The starting design was a 114-residue nanobody set against a largely helical patch of its target, a mycothiol-dependent maleylpyruvate isomerase metal-binding domain-containing protein from Actinomycetota (possibly just one domain of it). Every structure and effect on binding described here is a computed estimate, not a measurement.

Target: MSKGAIEGLQAEVIRAKELFATLTPEEWAAPSGCTGWRVQDVAQHMAAVYQQIAAADTIEVDVSAAEGAEATAEVVVQARKEWTVDQVVAAYDEWSEKGVAALAALQEPPMADTVVPLGDLGSHPMHLLGDAIAFDHYCHLRHDIGAAVDRAARLPKDPTVLGPAVDWMLAGLPQMCADALASAPQQPINLVFDGPAAHSFCLTPGDPAAGPQWIIANGADDDAPVIRTTAHDFISWATKRADWRDTSTGDVSQPTVAAVLDVVNVI

Starting nanobody, numbered sequentially along the chain: QVQLVESGGGLVQVGGSLRLSCVVSGSLALLLIEGWYRQAPGKRREMVADIFIQIFSFYAGSVKGRFTISRDNAKKTSYLQMNNVKPEDTGVYYCRLMAVDDYWGQGTQVTVSS

Folding the sequences together gives this model.
């Protein structure tokens, strides 16, 4: 169950609205950490994700032919490229409220446990959509808008958002990275997140009898290397916005660690 | 008050094509899944195609590559394009919308003749 994700999202929506109210025209127009997107485009995308969840039939462009989550996002951003900042802010205000309410409804049985295929994101129970949006908001505010706007980069590393964001990333990582990890060295790696939303796990090849699936194991593998980072930094490097080496300590010099971590790409 | 009305069913020859439509009347909050299901006589209703939040589609293996789900938001209409139909495609086809509640149309008959 992901009811904690909803509380974290409510706090993030407040932070986003307050941030957007302070952005200058130059800041809105600046390139973001998302290649090809202005800060304005990131904000529009954040509103559109809520709109897609709450009322997909109100999106004016057909996205069903887009292949994958990133292609879908690009179609909507391009369709709305000529929106004014005022239109973007109004859309965020409306759809964040309706979207959070929709995500809260998905926390209740039987919908919460209904597994849906999400294309290149894998198959997941519906309640994890709340965690997915917590990840989306955290990353876009701090790492994408924050690439252009320092006060966005410095927003609080709030564990009520970071926890659910990490839960989503770890639920998705085995499915999203399946092909790349199958070709990587079969080296388990212990990951330890220090700081807010502290967490530890082992990224490891699964049972060979079940096929070449990698898994997230709750216990450490005493024979495996250990990499230390933070939840905040993991969101950045596991999505390929940064190099994991820049914010990690521990067994960082082992070539097999690099060969595994270099192929991690969560979207 | 939400109503689903299917149309476009009928008789089609093996190898032919047919396009089913589902018109939605009323307003839906939280539209999550749009889909097409079918039921042959004496068999369970089965999923043919689903699309989640108009982004993520999934098809039954028996129809993949032959059937396509799509939507026209302006017309509030979901479509199932059925190409290269086979005798096993015969059945009653239902459109489904899942929001907070689960909504079904009354069904439209598709009969594939040799």
């Amino acid at each position: 169950m992901s009811k904690g994700a909803i509380e974290g999202l409510q706090a993030e929506v407040i932070r986003a609205k307050e941030l957007f109210a302070t952005l200058t025209p130059e800041e809105w127009a600046a390139p973001s950490g998302c290649t090809g997107w202005r800060v304005q485009d990131v904000a529009q995308h954040m509103a559109a994700v809520y709109q897609q969840i709450a009322a997909a039939d109100t999106i004016e462009v057909d996205v069903s032919a887009a292949e994958g989550a990133e292609a879908t996002a690009e179609v909507v951003v391009q369709a709305r490229k000529e929106w004014t900042v005022d239109q973007v802010v109004a859309a965020y205000d409306e759809w964040s409220e309706k979207g959070v309410a929709a995500l809260a409804a998905l926390q209740e049985p039987p919908m919460a446990d209904t597994v849906v295929p999400l294309g290149d994101l894998g198959s997941h129970p519906m309640h994890l959509l709340g965690d997915a949006i917590a990840f989306d908001h955290y990353c876009h505010l701090r790492h994408d808008i924050g690439a252009a706007v320092d006060r966005a980069a410095r927003l609080p590393k709030d564990p009520t958002v970071l926890g659910p964001a990490v839960d989503w990333m770890l639920a998705g990582l085995p499915q999203m990275c399946a092909d790349a990890l199958a070709s990587a060295p079969q080296q388990p790696i212990n990951l330890v997140f220090d700081g807010p939303a502290a967490h530890s796990f082992c990224l490891t090849p699964g049972d060979p009898a079940a096929g070449p699936q990698w898994i997230i194991a709750n216990g450490a593998d005493d024979d495996a290397p250990v990499i230390r980072t933070t939840a905040h930094d993991f969101i950045s490097w596991a999505t390929k916005r940064a190099d994991w080496r820049d914010t990690s300590t521990g067994d960082v010099s082992q070539p097999t660690v690099a060969a595994v971590l270099d192929v991690v790409n969560v979207i | 008050q939400v109503q689903l009305v299917e149309s476009g069913g009928g008789l089609v020859q093996v190898g032919g094509s047919l396009r089913l439509s589902c018109v939605v009347s009323g307003s839906l909050a939280l539209l999550l899944i749009e889909g097409w299901y079918r039921q042959a006589p004496g068999k369970r209703r089965e999923m043919v195609a689903d699309i989640f939040i108009q982004i993520f589609s999934f098809y039954a293996g028996s129809v993949k590559g032959r059937f396509t789900i799509s939507r026209d938001n302006a017309k509030k209409t979901s479509y199932l394009q059925m190409n290269n139909v086979k005798p096993e495609d015969t059945g009653v086809y239902y459109c489904r919308l899942m929001a907070v509640d689960d909504y079904w149309g009354q069904g439209t008959q598709v009969t594939v003749s040799s």

In CDR2, the binder's Phe52 lay against the target's Val116, Leu118, Met126 and Leu129, while binder Ile53 made a backbone hydrogen bond to target Gln52. In CDR1, Leu32 met the target's Leu106, Met111 and Met126. Framework residue Asn73 rested on target Asp57 and hydrogen-bonded to the backbone of target Ile59.

## Trial 1: S57T and M98F

The binder's Ser57, in CDR2, had no steady target contact, and Met98, in CDR3, only grazed target Met126. As far as predicted binding went, S57T with M98F was detrimental. The variant could not be placed confidently, and neither substitution could be singled out.

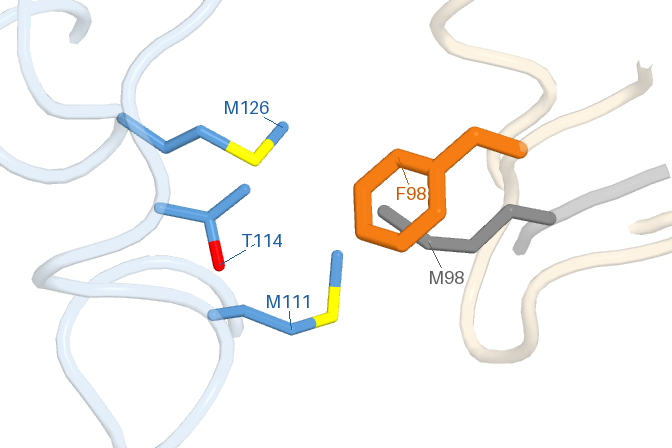
M98F near target Met111, Thr114 and Met126, with the old side chain gray, the new one orange and target residues blue. Only one of the repeated predictions is pictured each time, with dashes for its possible hydrogen bonds; only those that persist from model to model count as bonds in the text.

## Trial 2: S57T

S57T alone added a methyl group to the binder's non-contacting Ser57. According to the structural model, it decreased binding. No reliable pose emerged. Threonine's branch next to the backbone may have disturbed the shape of CDR2.

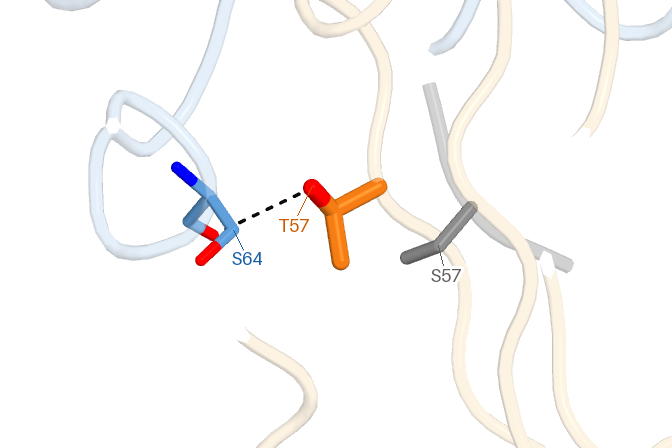
S57T near target Ser64.

## Trial 3: I33L

The binder's Ile33, in CDR1, brushed target Met126. I33L hardly moved predicted binding and was not kept. Leu33 had no steady contact. Binder Ile51 and Ile69 reached target Ser64, and Ile55 gained a backbone hydrogen bond to target Thr72, but Leu30 lost its backbone bond to target Ala54 and Leu31 left target Asp57. These changes may have cancelled out.

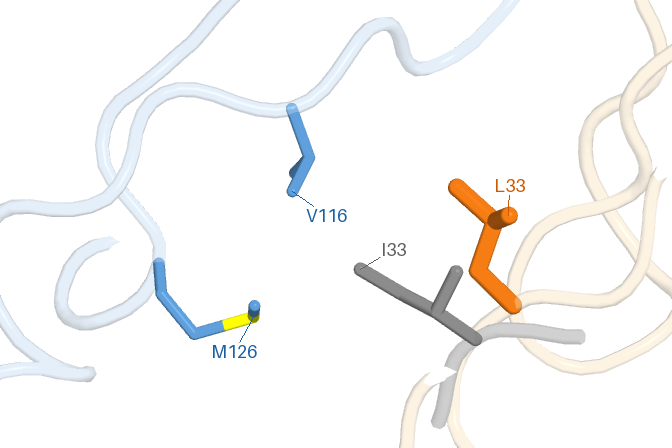
I33L with target Val116 and Met126.

## Trial 4: L31I

The binder's Leu31, in CDR1, lay against target Asp57. Carrying L31I, the binder formed a weaker predicted interaction than the best design so far, still the starting one. Its placement became uncertain, so contacts offered no explanation.

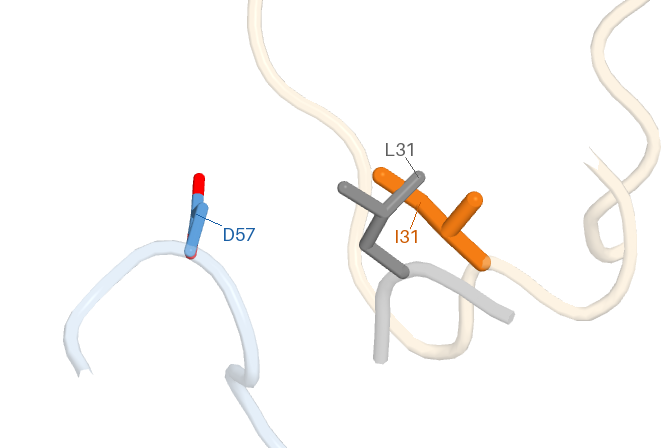
L31I beside target Asp57.

## Trial 5: L30S and L31I

This trial paired L31I with L30S. The binder's Leu30 touched target Ala102 and shared a backbone hydrogen bond with target Ala54. Against the best design so far, the variant was predicted to bind more weakly. It had no dependable pose. Serine gave up nonpolar surface, but L31I had already been unfavorable alone, so the effect of L30S stayed unclear.

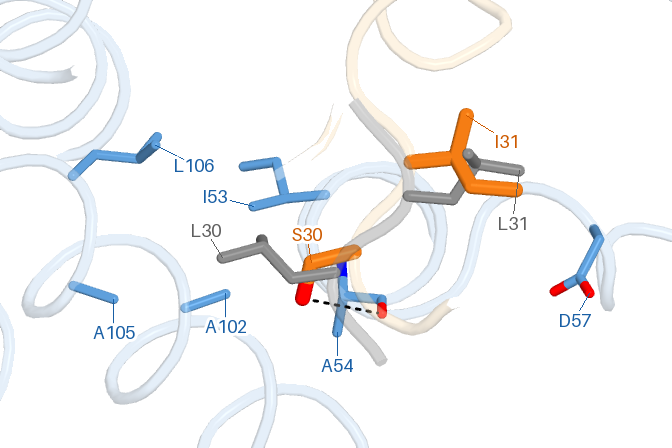
L30S and L31I with target residues including Ala54, Asp57 and Ala102.

## Trial 6: M98F and A99G

In the binder's CDR3, Met98 and Ala99 lightly touched target Met126 and Met111, respectively. M98F with A99G strengthened the predicted association, and both were carried forward.

Phe98 had no steady contact, and Gly99 still only grazed Met111. Binder Leu30 traded its hydrogen bond with target Ala54 for side-by-side packing, and binder Ile53 met the target's own Ile53. Binder Leu31 left target Asp57, and Asn73 lost its bond to target Ile59. The pair may have let the binder settle differently, though neither substitution was isolated.

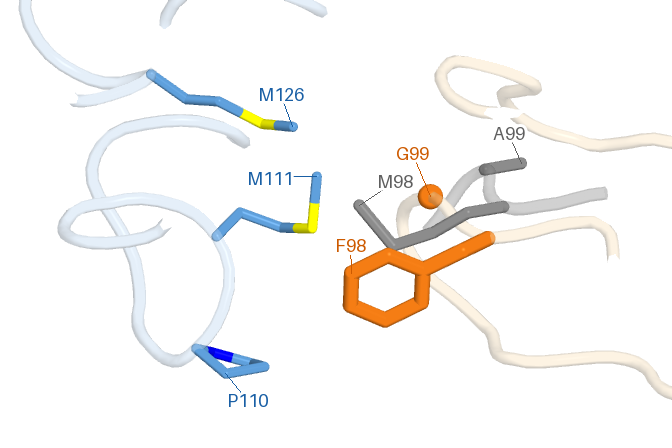
M98F and A99G near target Pro110, Met111 and Met126.

## Trial 7: S57T

S57T was tried on the new background, where the binder's Ser57 still lacked a steady partner. For predicted binding, it was strongly detrimental. Once more the pose was unresolved, suggesting that a residue can matter to its loop without gripping the target.

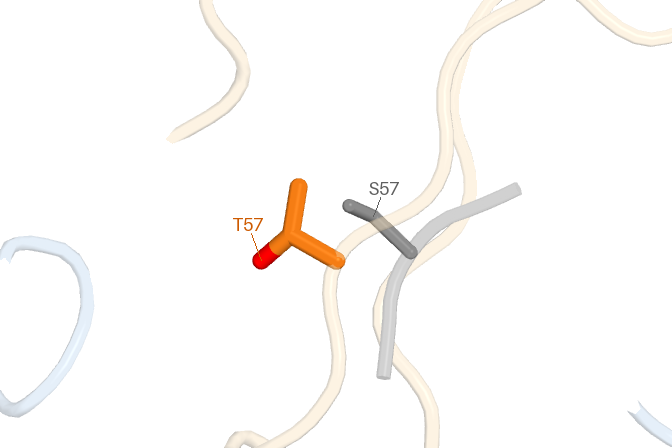
S57T, with no target residue close enough to be drawn.

## Trial 8: I55N and F58N

In CDR2, the binder's Ile55 rested on target Gln52 and Thr72, and Phe58 on target Pro117. According to the structural model, I55N with F58N greatly decreased binding. No trustworthy arrangement was found. Both substitutions replaced a hydrophobic side chain with a polar amide, and either could have been responsible.

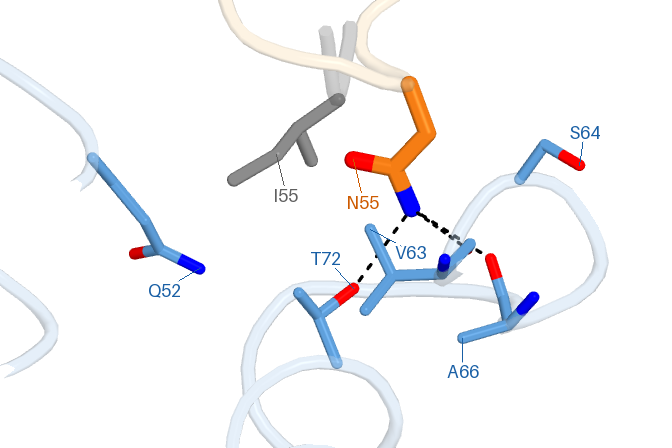
I55N with target residues including Gln52, Ser64 and Thr72.

## Trial 9: I55N

I55N alone replaced the binder's isoleucine lying against target Gln52 and Thr72. It severely impaired predicted binding, again leaving the pose uncertain, and so could account for the previous result. Although those target residues are polar, their carbon atoms probably offered a surface better suited to isoleucine.

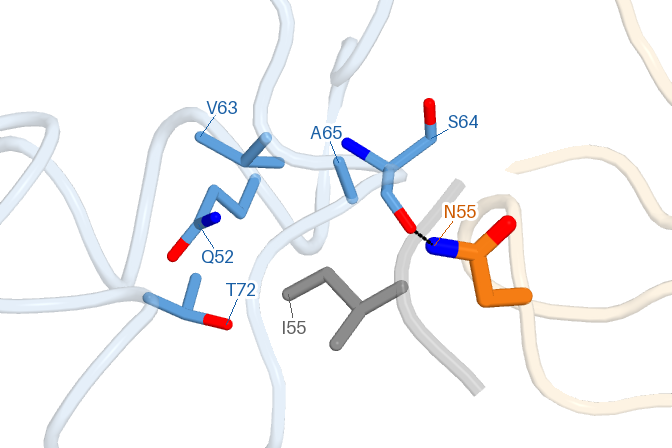
I55N with target Gln52, Val63, Ser64, Ala65 and Thr72.

## Trial 10: F58N

F58N alone removed the binder's aromatic ring from target Pro117. Carrying it, the binder formed a stronger predicted interaction than the best design so far, and it was kept. Asn58 still lay against Pro117, and binder Phe98 gained contact with target Pro110. Perhaps the smaller side chain let CDR3 sit closer. A substitution hidden in an unfavorable pair had proved useful alone.

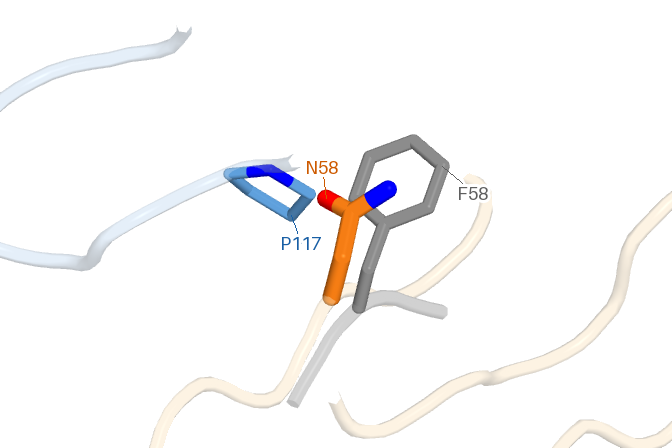
F58N beside target Pro117.

## Trial 11: F98L and G99M

The binder's Phe98 now rested on target Pro110 and Thr114, while Gly99 skimmed target Met111. With F98L and G99M, the variant was expected to bind far more weakly than the best design so far.

Both new residues merely brushed Met111. Binder Ile33 left target Met126, and Ile53 lost its backbone bond to target Gln52. Binder Phe56 reached target Ala69 and Leu121, and Asn73 regained its bond to target Ile59, without making up the loss. Removing the ring, enlarging position 99, or both may have shifted the binder.

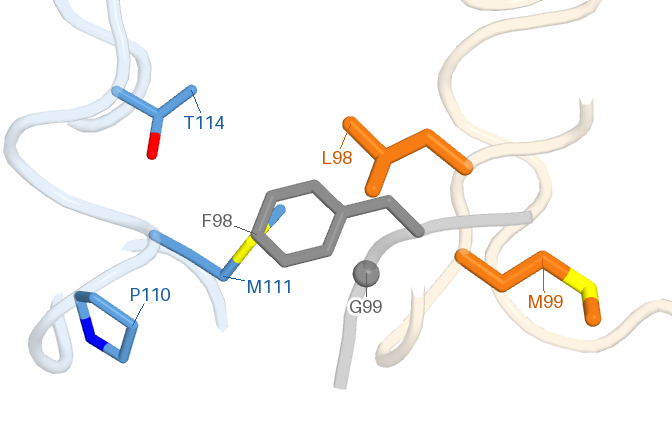
F98L and G99M near target Pro110, Met111 and Thr114.

## Trial 12: I33V and G99S

By this point the binder's Ile33 lay against target Val116 and Met126, and Gly99 remained at the edge of target Met111. Relative to the best design so far, I33V with G99S sharply weakened the predicted association.

Val33 had no steady contact, and Ser99 only grazed Met111. Binder Phe98 moved from target Pro110 to Met111, and the backbone bond to target Gln52 vanished. Binder Phe56 and Asn73 again picked up target Leu121 and Ile59, respectively. Valine may have been too short, but this shift resembled the previous trial's, which had also replaced Gly99.

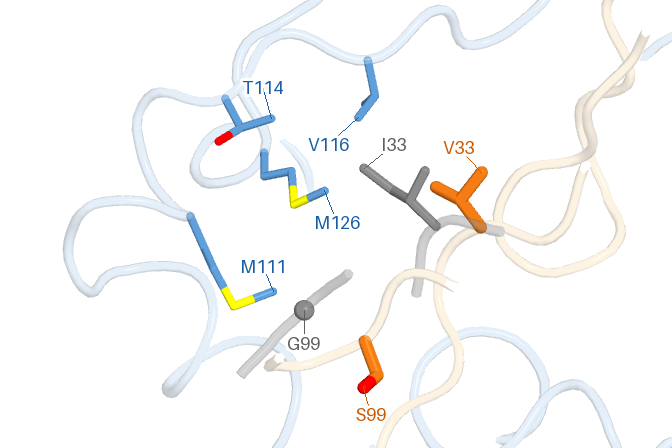
I33V and G99S with target Met111, Thr114, Val116 and Met126.

## Trial 13: L31I and L32F

The binder's Leu31 no longer had a steady contact, and Leu32 touched target Leu106. In terms of predicted binding, L31I with L32F was beneficial, and both were carried forward.

Ile31 also lacked a steady partner, whereas Phe32 spanned target Ala102, Leu106 and Met111. Binder Phe98 lost target Thr114. The larger ring plausibly covered this hydrophobic patch better, though L32F was never tested alone. L31I, unfavorable earlier, was at least tolerated here.

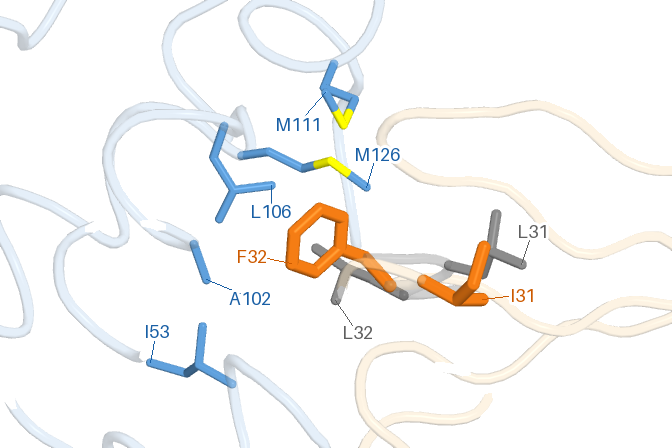
L31I and L32F with target residues including Ala102, Leu106 and Met111.

## Trial 14: I53P and F56V

The binder's Ile53 touched target Ile53 and made the backbone bond to target Gln52, while binder Phe56 lay on target Leu118. According to the structural model, I53P with F56V greatly decreased binding. The complex could not be modelled with confidence. Proline restricts the backbone and lacks an amide hydrogen, while valine has less reach than phenylalanine, so either might have unseated CDR2.

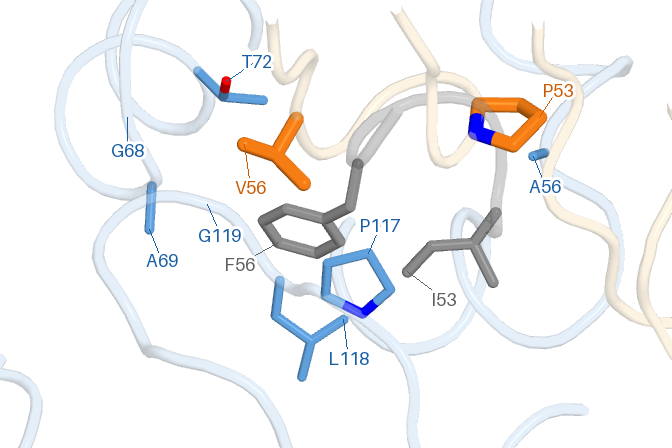
I53P and F56V with target residues including Ala56, Thr72, Pro117 and Leu118.

## Trial 15: S57L and F98V

The binder's Ser57 now grazed target Pro117, and Phe98 rested on target Pro110 and Met111. S57L with F98V badly impaired predicted binding. Leu57 just brushed target Ser64, and Val98 had no steady contact. Lost ring packing was a plausible cause, but so was replacing Ser57.

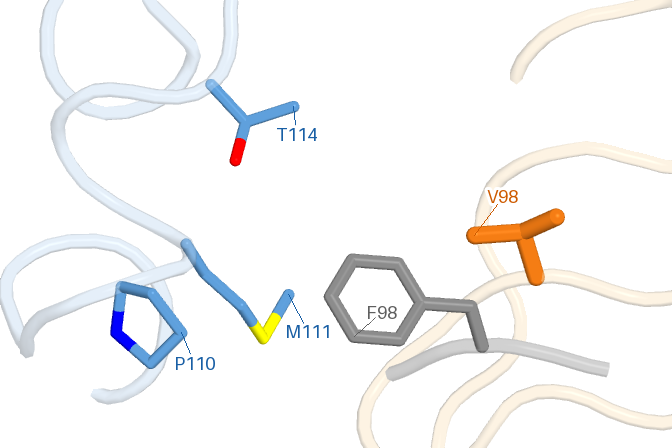
F98V near target Pro110, Met111 and Thr114.

## What the predictions favor

The best design overall came from trial 13 and carried L31I, L32F, F58N, M98F and A99G. Its interface was confidently modelled, and its predicted binding was far better than at the start.

Final nanobody: QVQLVESGGGLVQVGGSLRLSCVVSGSLALIFIEGWYRQAPGKRREMVADIFIQIFSNYAGSVKGRFTISRDNAKKTSYLQMNNVKPEDTGVYYCRLFGVDDYWGQGTQVTVSS

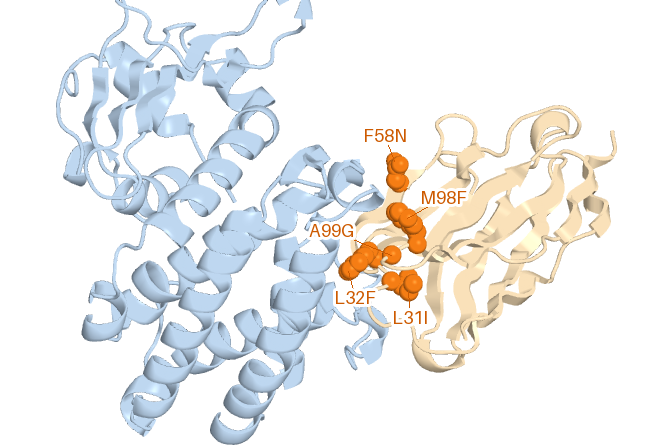
The final complex, with the target pale blue, the binder pale orange and side chains that differ from the start as orange spheres.

The predictions favor a mostly hydrophobic binding face with well-placed aromatic rings. Binder Phe52, never varied, covered target Val116, Leu118, Met126 and Leu129. Phe32 covered target Ala102, Leu106 and Met111, Phe56 met target Leu118, and Phe98 met target Pro110 and Met111. Aliphatic side chains completed the face, with binder Leu30 on target Ala102, Ile33 on target Met126, and Ile55 on target Gln52 and Thr72. Binder Ile53 supplied both packing and the backbone bond to target Gln52.

Beside target Pro117, the predictions prefer asparagine to phenylalanine at binder position 58. They argue most directly against asparagine at 55 and threonine at 57. On evidence from paired substitutions only, they also favor keeping glycine at 99 and avoiding proline at 53 or smaller side chains at 33, 56 and 98.